Single substitutions in a nanobody against a DUF6916 protein

The target was a DUF6916 domain-containing protein from Acidovorax, possibly a single domain of it.

Target sequence: MSTTFEPVSAVVGSRFVAHTQHGPVELVLTEATERERGHLPEQFRTPFSLLFHGPDQPRLSQDTYTLDHSELGRVQWMLVPVMPDTRTPNVARYEALFG

Starting nanobody, numbered sequentially along the chain: QVQLQESGGGLVQAGGSLRLSCAASERIFSLADMGWFRQGPGKEREFAAAILLRADVTYYADSVKGRFTISRDNDKNTVYLQMNSLKPDDTAVYYCAARKRGSYGDFPDESAYAYWGQGTQVTVSS

Co-folded model of the target and the binder:
Amino acid sequence: MSTTFEPVSAVVGSRFVAHTQHGPVELVLTEATERERGHLPEQFRTPFSLLFHGPDQPRLSQDTYTLDHSELGRVQWMLVPVMPDTRTPNVARYEALFG
Amino acid sequence: QVQLQESGGGLVQAGGSLRLSCAASERIFSLADMGWFRQGPGKEREFAAAILLRADVTYYADSVKGRFTISRDNDKNTVYLQMNSLKPDDTAVYYCAARKRGSYGDFPDESAYAYWGQGTQVTVSS
Repeated sequence: MSTTFEPVSAVVGSRFVAHTQHGPVELVLTEATERERGHLPEQFRTPFSLLFHGPDQPRLSQDTYTLDHSELGRVQWMLVPVMPDTRTPNVARYEALFG
Repeated sequence: QVQLQESGGGLVQAGGSLRLSCAASERIFSLADMGWFRQGPGKEREFAAAILLRADVTYYADSVKGRFTISRDNDKNTVYLQMNSLKPDDTAVYYCAARKRGSYGDFPDESAYAYWGQGTQVTVSS
């Protein structure tokens, strides 16, 4: 079953654990946002994105990670590092895109 | 009706400490994450600290990291900002704010916060 927006949006503000070459890394889901469909045919889901915060170290590279979450269970999502916010430069940020 | 109320501001000498409090309604405290913003004389309002209540994670602007500590008391629906080693540049009106989880925007963006207190003045003399 493909990941859908509603169950993930319900857990914004919660912790995930990514399993990485550096061992487990805690991430916090801070944002879930539906994107415009544009001209997508109706049979395709609305695209959405997730934003995660992680520790300053280790910094994760773009990859597909196995993530554990208390409510969603185990998922495998691609995380793409994005620029830190200049007001909090020591907070790593990652995006996951769906659709 | 007031949903967020700051207290604890005042005048303090450089190097001193103050603790600010933000009392929130039970509804706000249950649905939102909390932040502190500040606006110094002639400056734009800027992010200082946030606490993500569900994850129990705190974040700080670089300018206050190591000196300020955000914390909470769930029984009182209150968050605190402990400010140590205060400098004249910390002089500002400090605002408590609440960001509903799942709303657009990230925690350092003041536009992500729908609920704001009226502010409490902190003045640090040299």

All structures and effects on binding described here were computed, and none was measured.

The A55Q mutant, changed in CDR2, ranked lower than the starting design, which remained the incumbent, or best design so far. A55 had made backbone hydrogen bonds with target G13 and R15 while resting against S14 and V28. With glutamine, no reliable binding pose emerged. A backbone lying this close to a target strand probably left little room for a longer side chain.

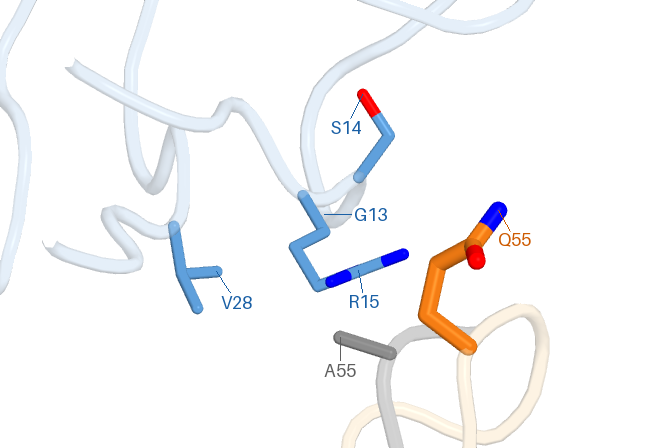
A55Q beside target G13, S14, R15 and V28, with the old side chain gray, the new one orange and target residues blue. Only one of the repeated predictions is pictured each time, with dashes for its possible hydrogen bonds; the text counts only contacts that most of the models share.

P108L, in CDR3, ranked higher and became the incumbent. Proline had lain against target D85 and R87, with a backbone hydrogen bond to R87; leucine kept that bond and the D85 contact. Elsewhere, binder R54 gained contact with target V11 and binder F107 with T30. Binder F47 lost target T88, R54 lost G13, and binder D106 lost its salt bridge to R93. Removing the rigid proline may have let the loop settle differently, although these mixed shifts offered no clear cause for the gain.

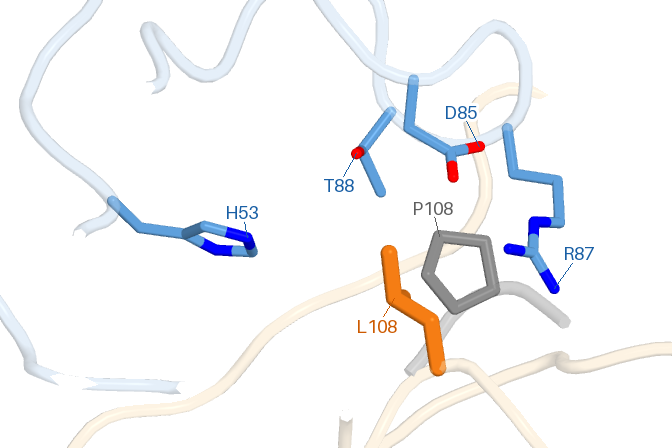
P108L with target H53, D85, R87 and T88.

At the neighboring CDR3 position, F107L ranked lower and was set aside. The phenylalanine had packed against target T30 and H53, whereas the leucine mutant could not be placed with confidence. Leucine is also hydrophobic, so the breadth and flatness of the ring likely mattered on this strand surface.

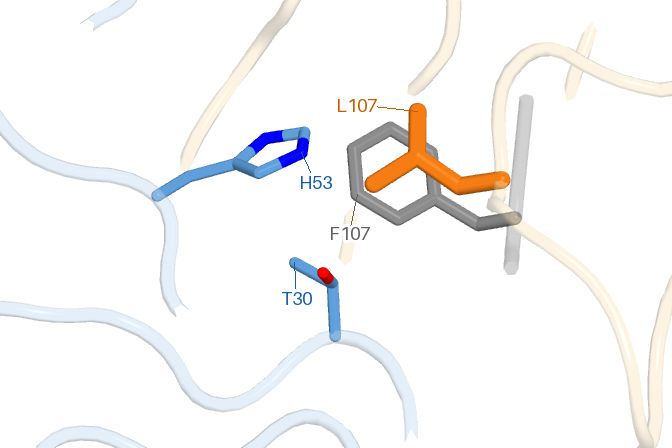
F107L with target T30 and H53.

The CDR2 change L53I ranked higher and joined P108L in the incumbent. Neither leucine nor isoleucine held a steady contact with the target, and the only new feature was a seemingly unfavorable approach of binder D106 to the like-charged target D85. The contacts did not explain the improvement; an indirect effect of the β-branched side chain on CDR2 shape was one possibility.

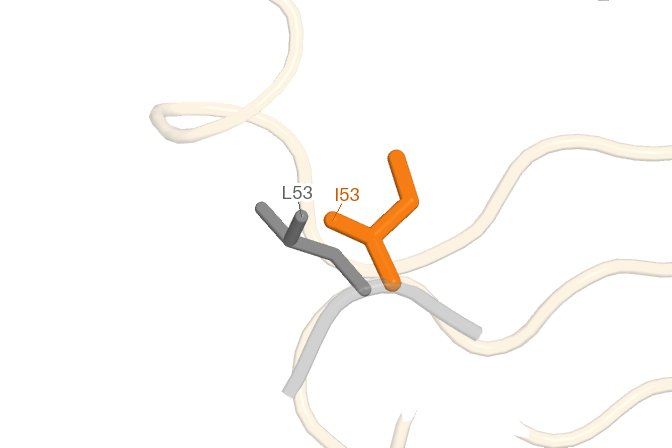
L53I, with no target residue near enough to be drawn.

Y59G, also in CDR2, ranked far lower than the incumbent. The tyrosine had covered target H53 and V91, and without it the model found no dependable pose. Glycine removed the whole side chain and added backbone flexibility, either of which could have contributed.

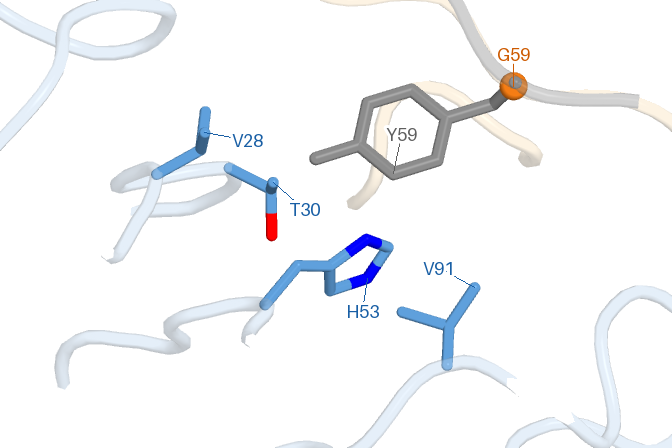
Y59G, overlaid on the earlier design's pose, with target V28, T30, H53 and V91.

With D106N in CDR3, the design ranked far higher, and this change was carried forward alongside P108L and L53I. The aspartate had pressed against target E31 and sat near D85, both negatively charged like itself. Asparagine kept the packing on E31 and added a hydrogen bond to it. The amide is nearly the same size as the carboxylate but is neutral and can donate a hydrogen bond, so it probably turned a repulsion into an attraction without disturbing the fit.

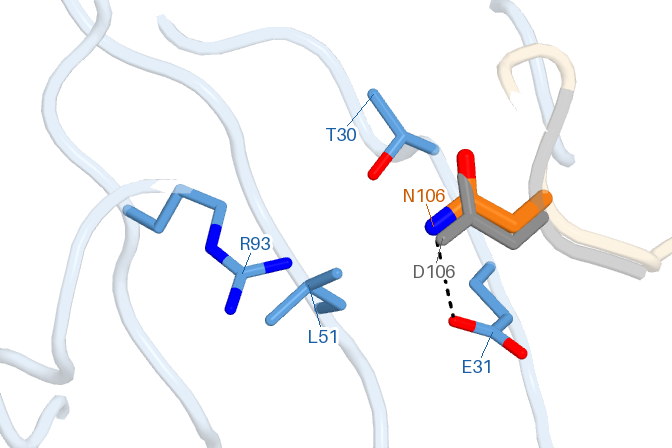
D106N with target T30, E31, L51 and R93.

Y59T ranked far lower than the new incumbent. Where tyrosine had reached target H53 and V91, threonine only grazed T88. A short side chain with a hydroxyl group was apparently no substitute for the long aromatic one.

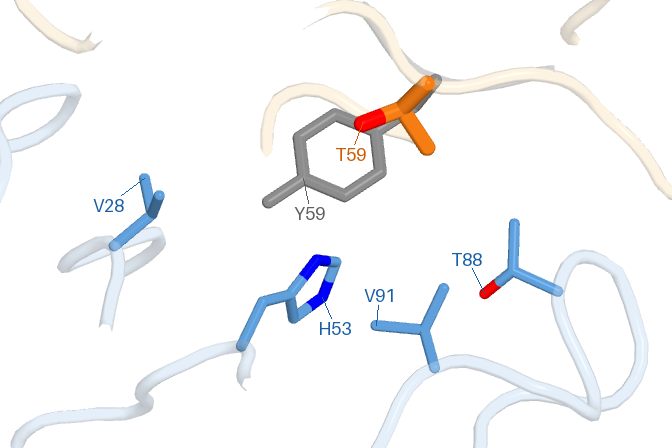
Y59T with target V28, H53, T88 and V91.

The Y59N mutant ranked far lower too. The packing of tyrosine against target H53 and V91 gave way to an uncertain pose. Together with glycine and threonine, asparagine suggested that this position needed a large packing surface, which small or polar residues could not supply.

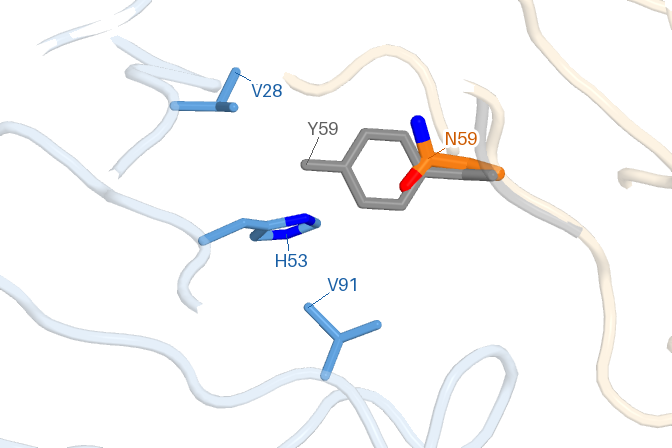
Y59N, overlaid on the earlier design's pose, with target V28, H53 and V91.

Changing CDR2 by R54I produced a design that ranked far lower. Arginine had hydrogen-bonded to the backbone of target A10 and V12, at the end of a short helix, and had packed against V11 and S14. Isoleucine retained only S14, and binder Y104 also lost contact with target V12 and A32. Exposed backbone carbonyls at a helix end suit a positively charged hydrogen-bond donor, a role that isoleucine could not fill.

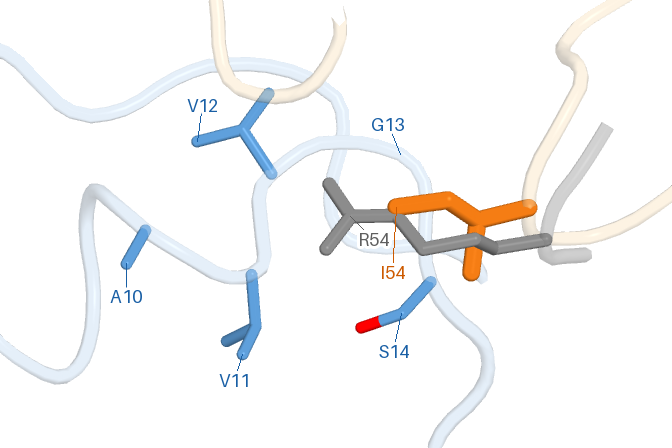
R54I with target A10, V11, V12, G13 and S14.

A55R ranked far lower and was not kept. Alanine had fitted against target S14 and V28, with backbone bonds to G13 and R15, but arginine yielded no trustworthy pose. As with glutamine, crowding was the likely cause, perhaps worsened here by a positive charge near target R15.

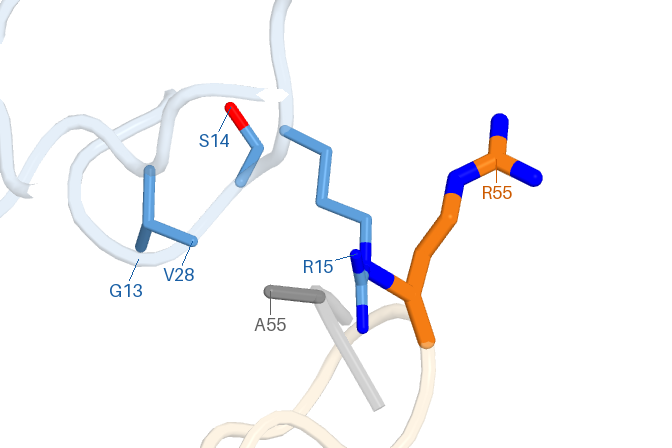
A55R with target G13, S14, R15 and V28.

For R54Y, the ranking was far lower than the incumbent's. The model could not settle on a pose once the arginine that bonded to target A10 and V12 was gone. Tyrosine is large and has a hydroxyl donor, but its stiff, uncharged ring seemed unable to mimic a flexible side chain with several donors.

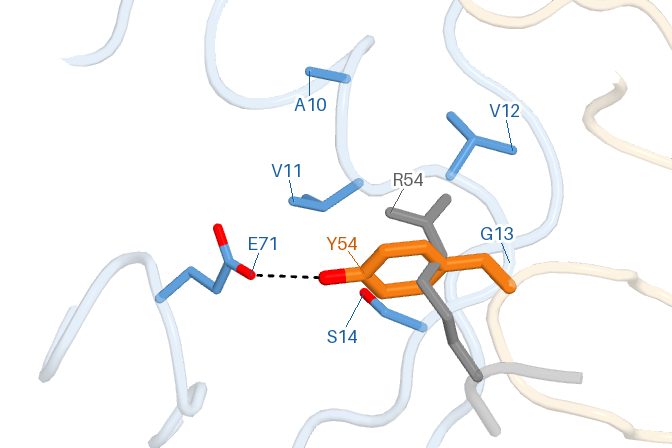
R54Y with target A10, V11, V12, G13, S14 and E71.

Y104W, in CDR3, ranked far lower. Both rings packed against target F5, S9, V12 and A32, and both residues formed a backbone-to-backbone hydrogen bond with A32. The one contact lost was the packing of binder N106 on target E31. The larger indole may have displaced the loop, but the contacts accounted poorly for so large a drop.

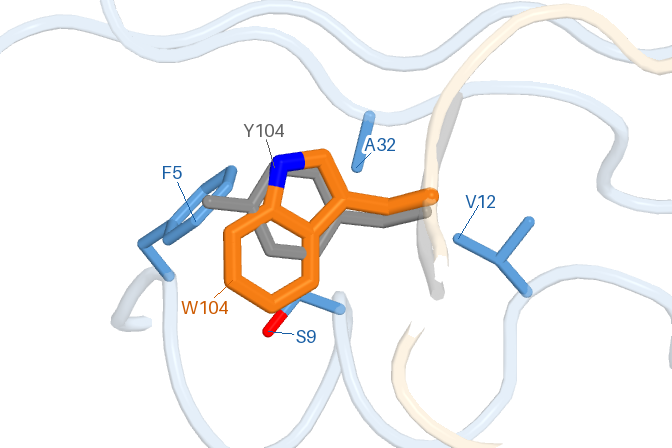
Y104W with target F5, S9, V12 and A32.

The CDR2 mutant L52E ranked far lower and left the incumbent in place. Leucine had only brushed target G13 and V28, yet glutamate left the pose unresolved. A charge next to this nonpolar surface may have been costly to shield from water, or the leucine may have supported the CDR2 loop itself.

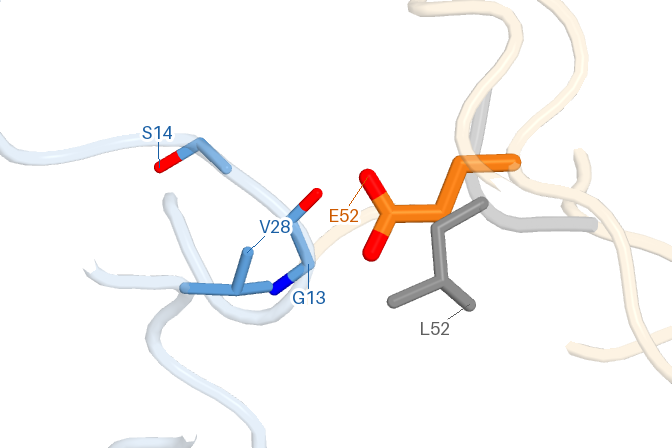
L52E, overlaid on the earlier design's pose, with target G13, S14 and V28.

R54N ranked far lower. Asparagine touched target S14 but lost arginine's contact with V11 and its hydrogen bonds to A10 and V12. Although an amide can donate hydrogen bonds, this one lacked the charge and probably the reach to engage the helix end.

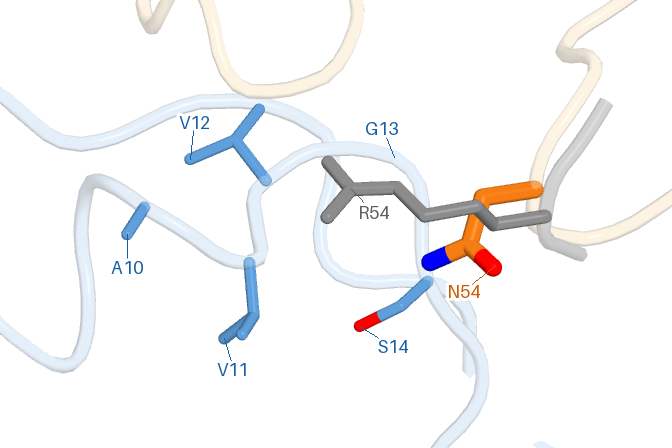
R54N with target A10, V11, V12, G13 and S14.

When F107D was introduced, the design ranked far lower. No credible pose replaced the one in which phenylalanine had rested on target T30 and H53. Like leucine, aspartate lacked the ring, and it also added negative charge to a loop facing target E31 and D85, which may explain its larger penalty.

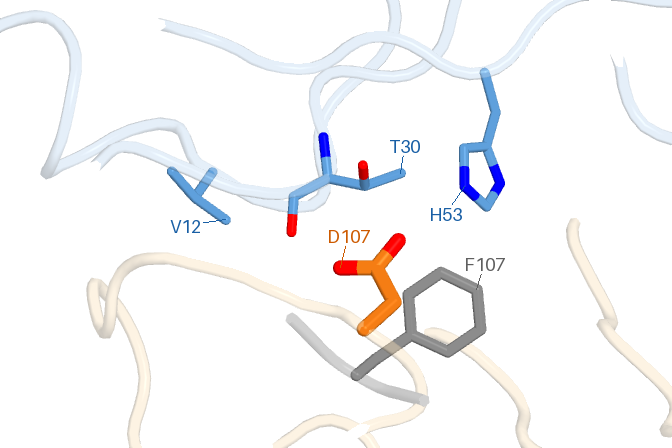
F107D, overlaid on the earlier design's pose, with target V12, T30 and H53.

R54L also ranked far lower than the incumbent. Leucine lay against target G13 and S14, without the V11 contact or the bonds to A10 and V12. Neither aliphatic, aromatic nor short polar replacements had matched arginine, pointing to its combination of length, charge and hydrogen-bond donors.

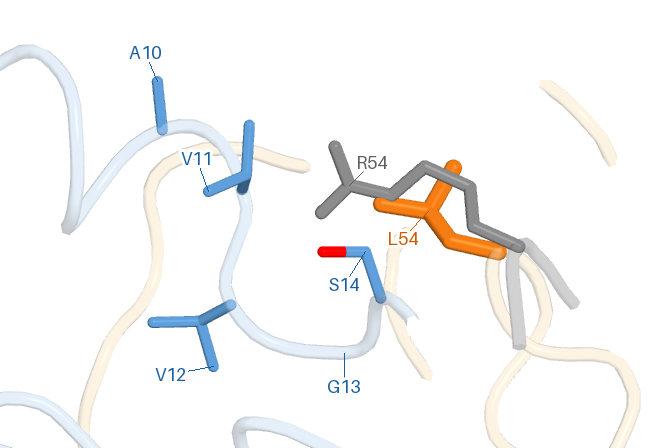
R54L with target A10, V11, V12, G13 and S14.

In CDR3, L108Y ranked far lower. Tyrosine preserved leucine's contact with target D85 and its backbone bond to R87, and added packing against H53, R87 and T88 and a hydrogen bond to T88. Binder N106, however, no longer packed against target E31, as had also happened with Y104W. The extra contacts thus brought no predicted benefit, possibly because the bulky ring moved CDR3 away from its preferred position.

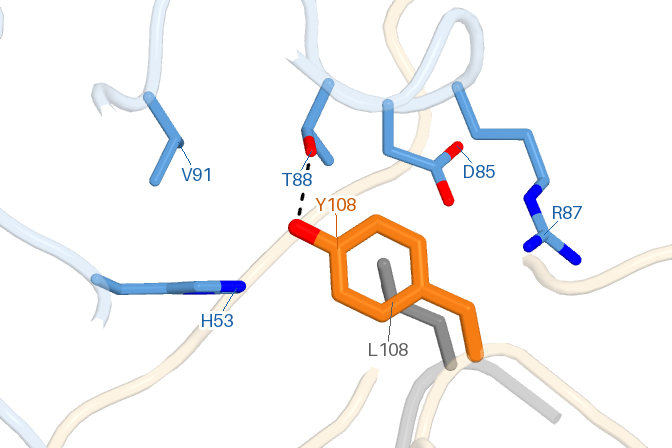
L108Y with target H53, D85, R87, T88 and V91.

The CDR3 change G102H ranked lower and was dropped. Glycine had barely reached target S9, while histidine packed against A10 in the same helix. The new contact did not explain the decline, though the loop may have relied on a backbone shape that glycine adopts more easily.

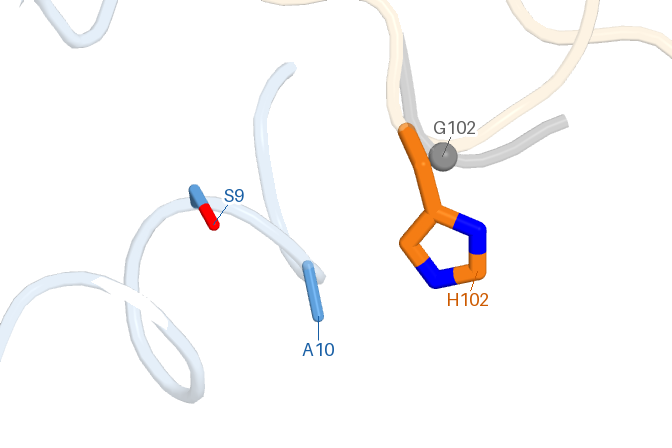
G102H with target S9 and A10.

The best design overall combined L53I, D106N and P108L. It ranked far higher than the starting nanobody, and its interface was predicted with confidence.

Final sequence: QVQLQESGGGLVQAGGSLRLSCAASERIFSLADMGWFRQGPGKEREFAAAILIRADVTYYADSVKGRFTISRDNDKNTVYLQMNSLKPDDTAVYYCAARKRGSYGNFLDESAYAYWGQGTQVTVSS

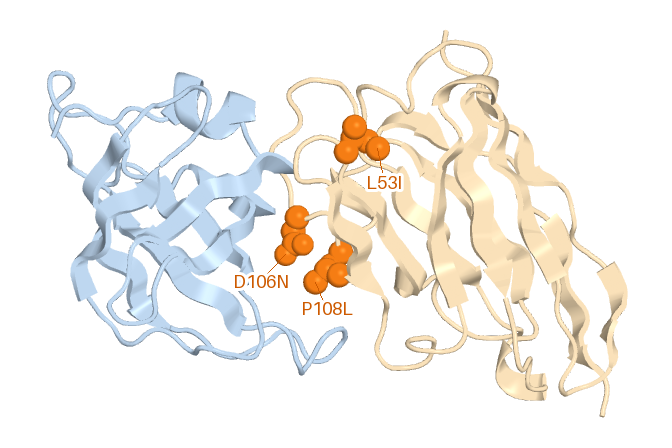
The whole final complex, with the target pale blue, the binder pale orange and side chains that differ from the start as orange spheres.

The predictions favored an interface carried by CDR2 and CDR3. In CDR2, they called for arginine at 54 to bond with the backbone of target A10 and V12, a small residue at 55 against the G13–R15 strand, and tyrosine at 59 over H53 and V91. Leucine was preferred to glutamate at binder position 52, and isoleucine to leucine at 53. In CDR3, they favored glycine at 102, tyrosine at 104 against target F5, S9, V12 and A32, a neutral hydrogen-bond donor at 106 facing E31, phenylalanine at 107 on T30 and H53, and leucine at 108 beside D85. Binder V57 on target V28, framework D62 at target R87 and P89, and the salt bridge from binder D109 to R87 completed the modelled interface but were not varied.

The predictions disfavored acidic side chains at binder positions 52, 106 and 107, any tested replacement of R54, and loss of the rings at 59 and 107. They also disfavored extra bulk at 55, 102 and 104 and a residue as large as tyrosine at 108, even where it added contacts.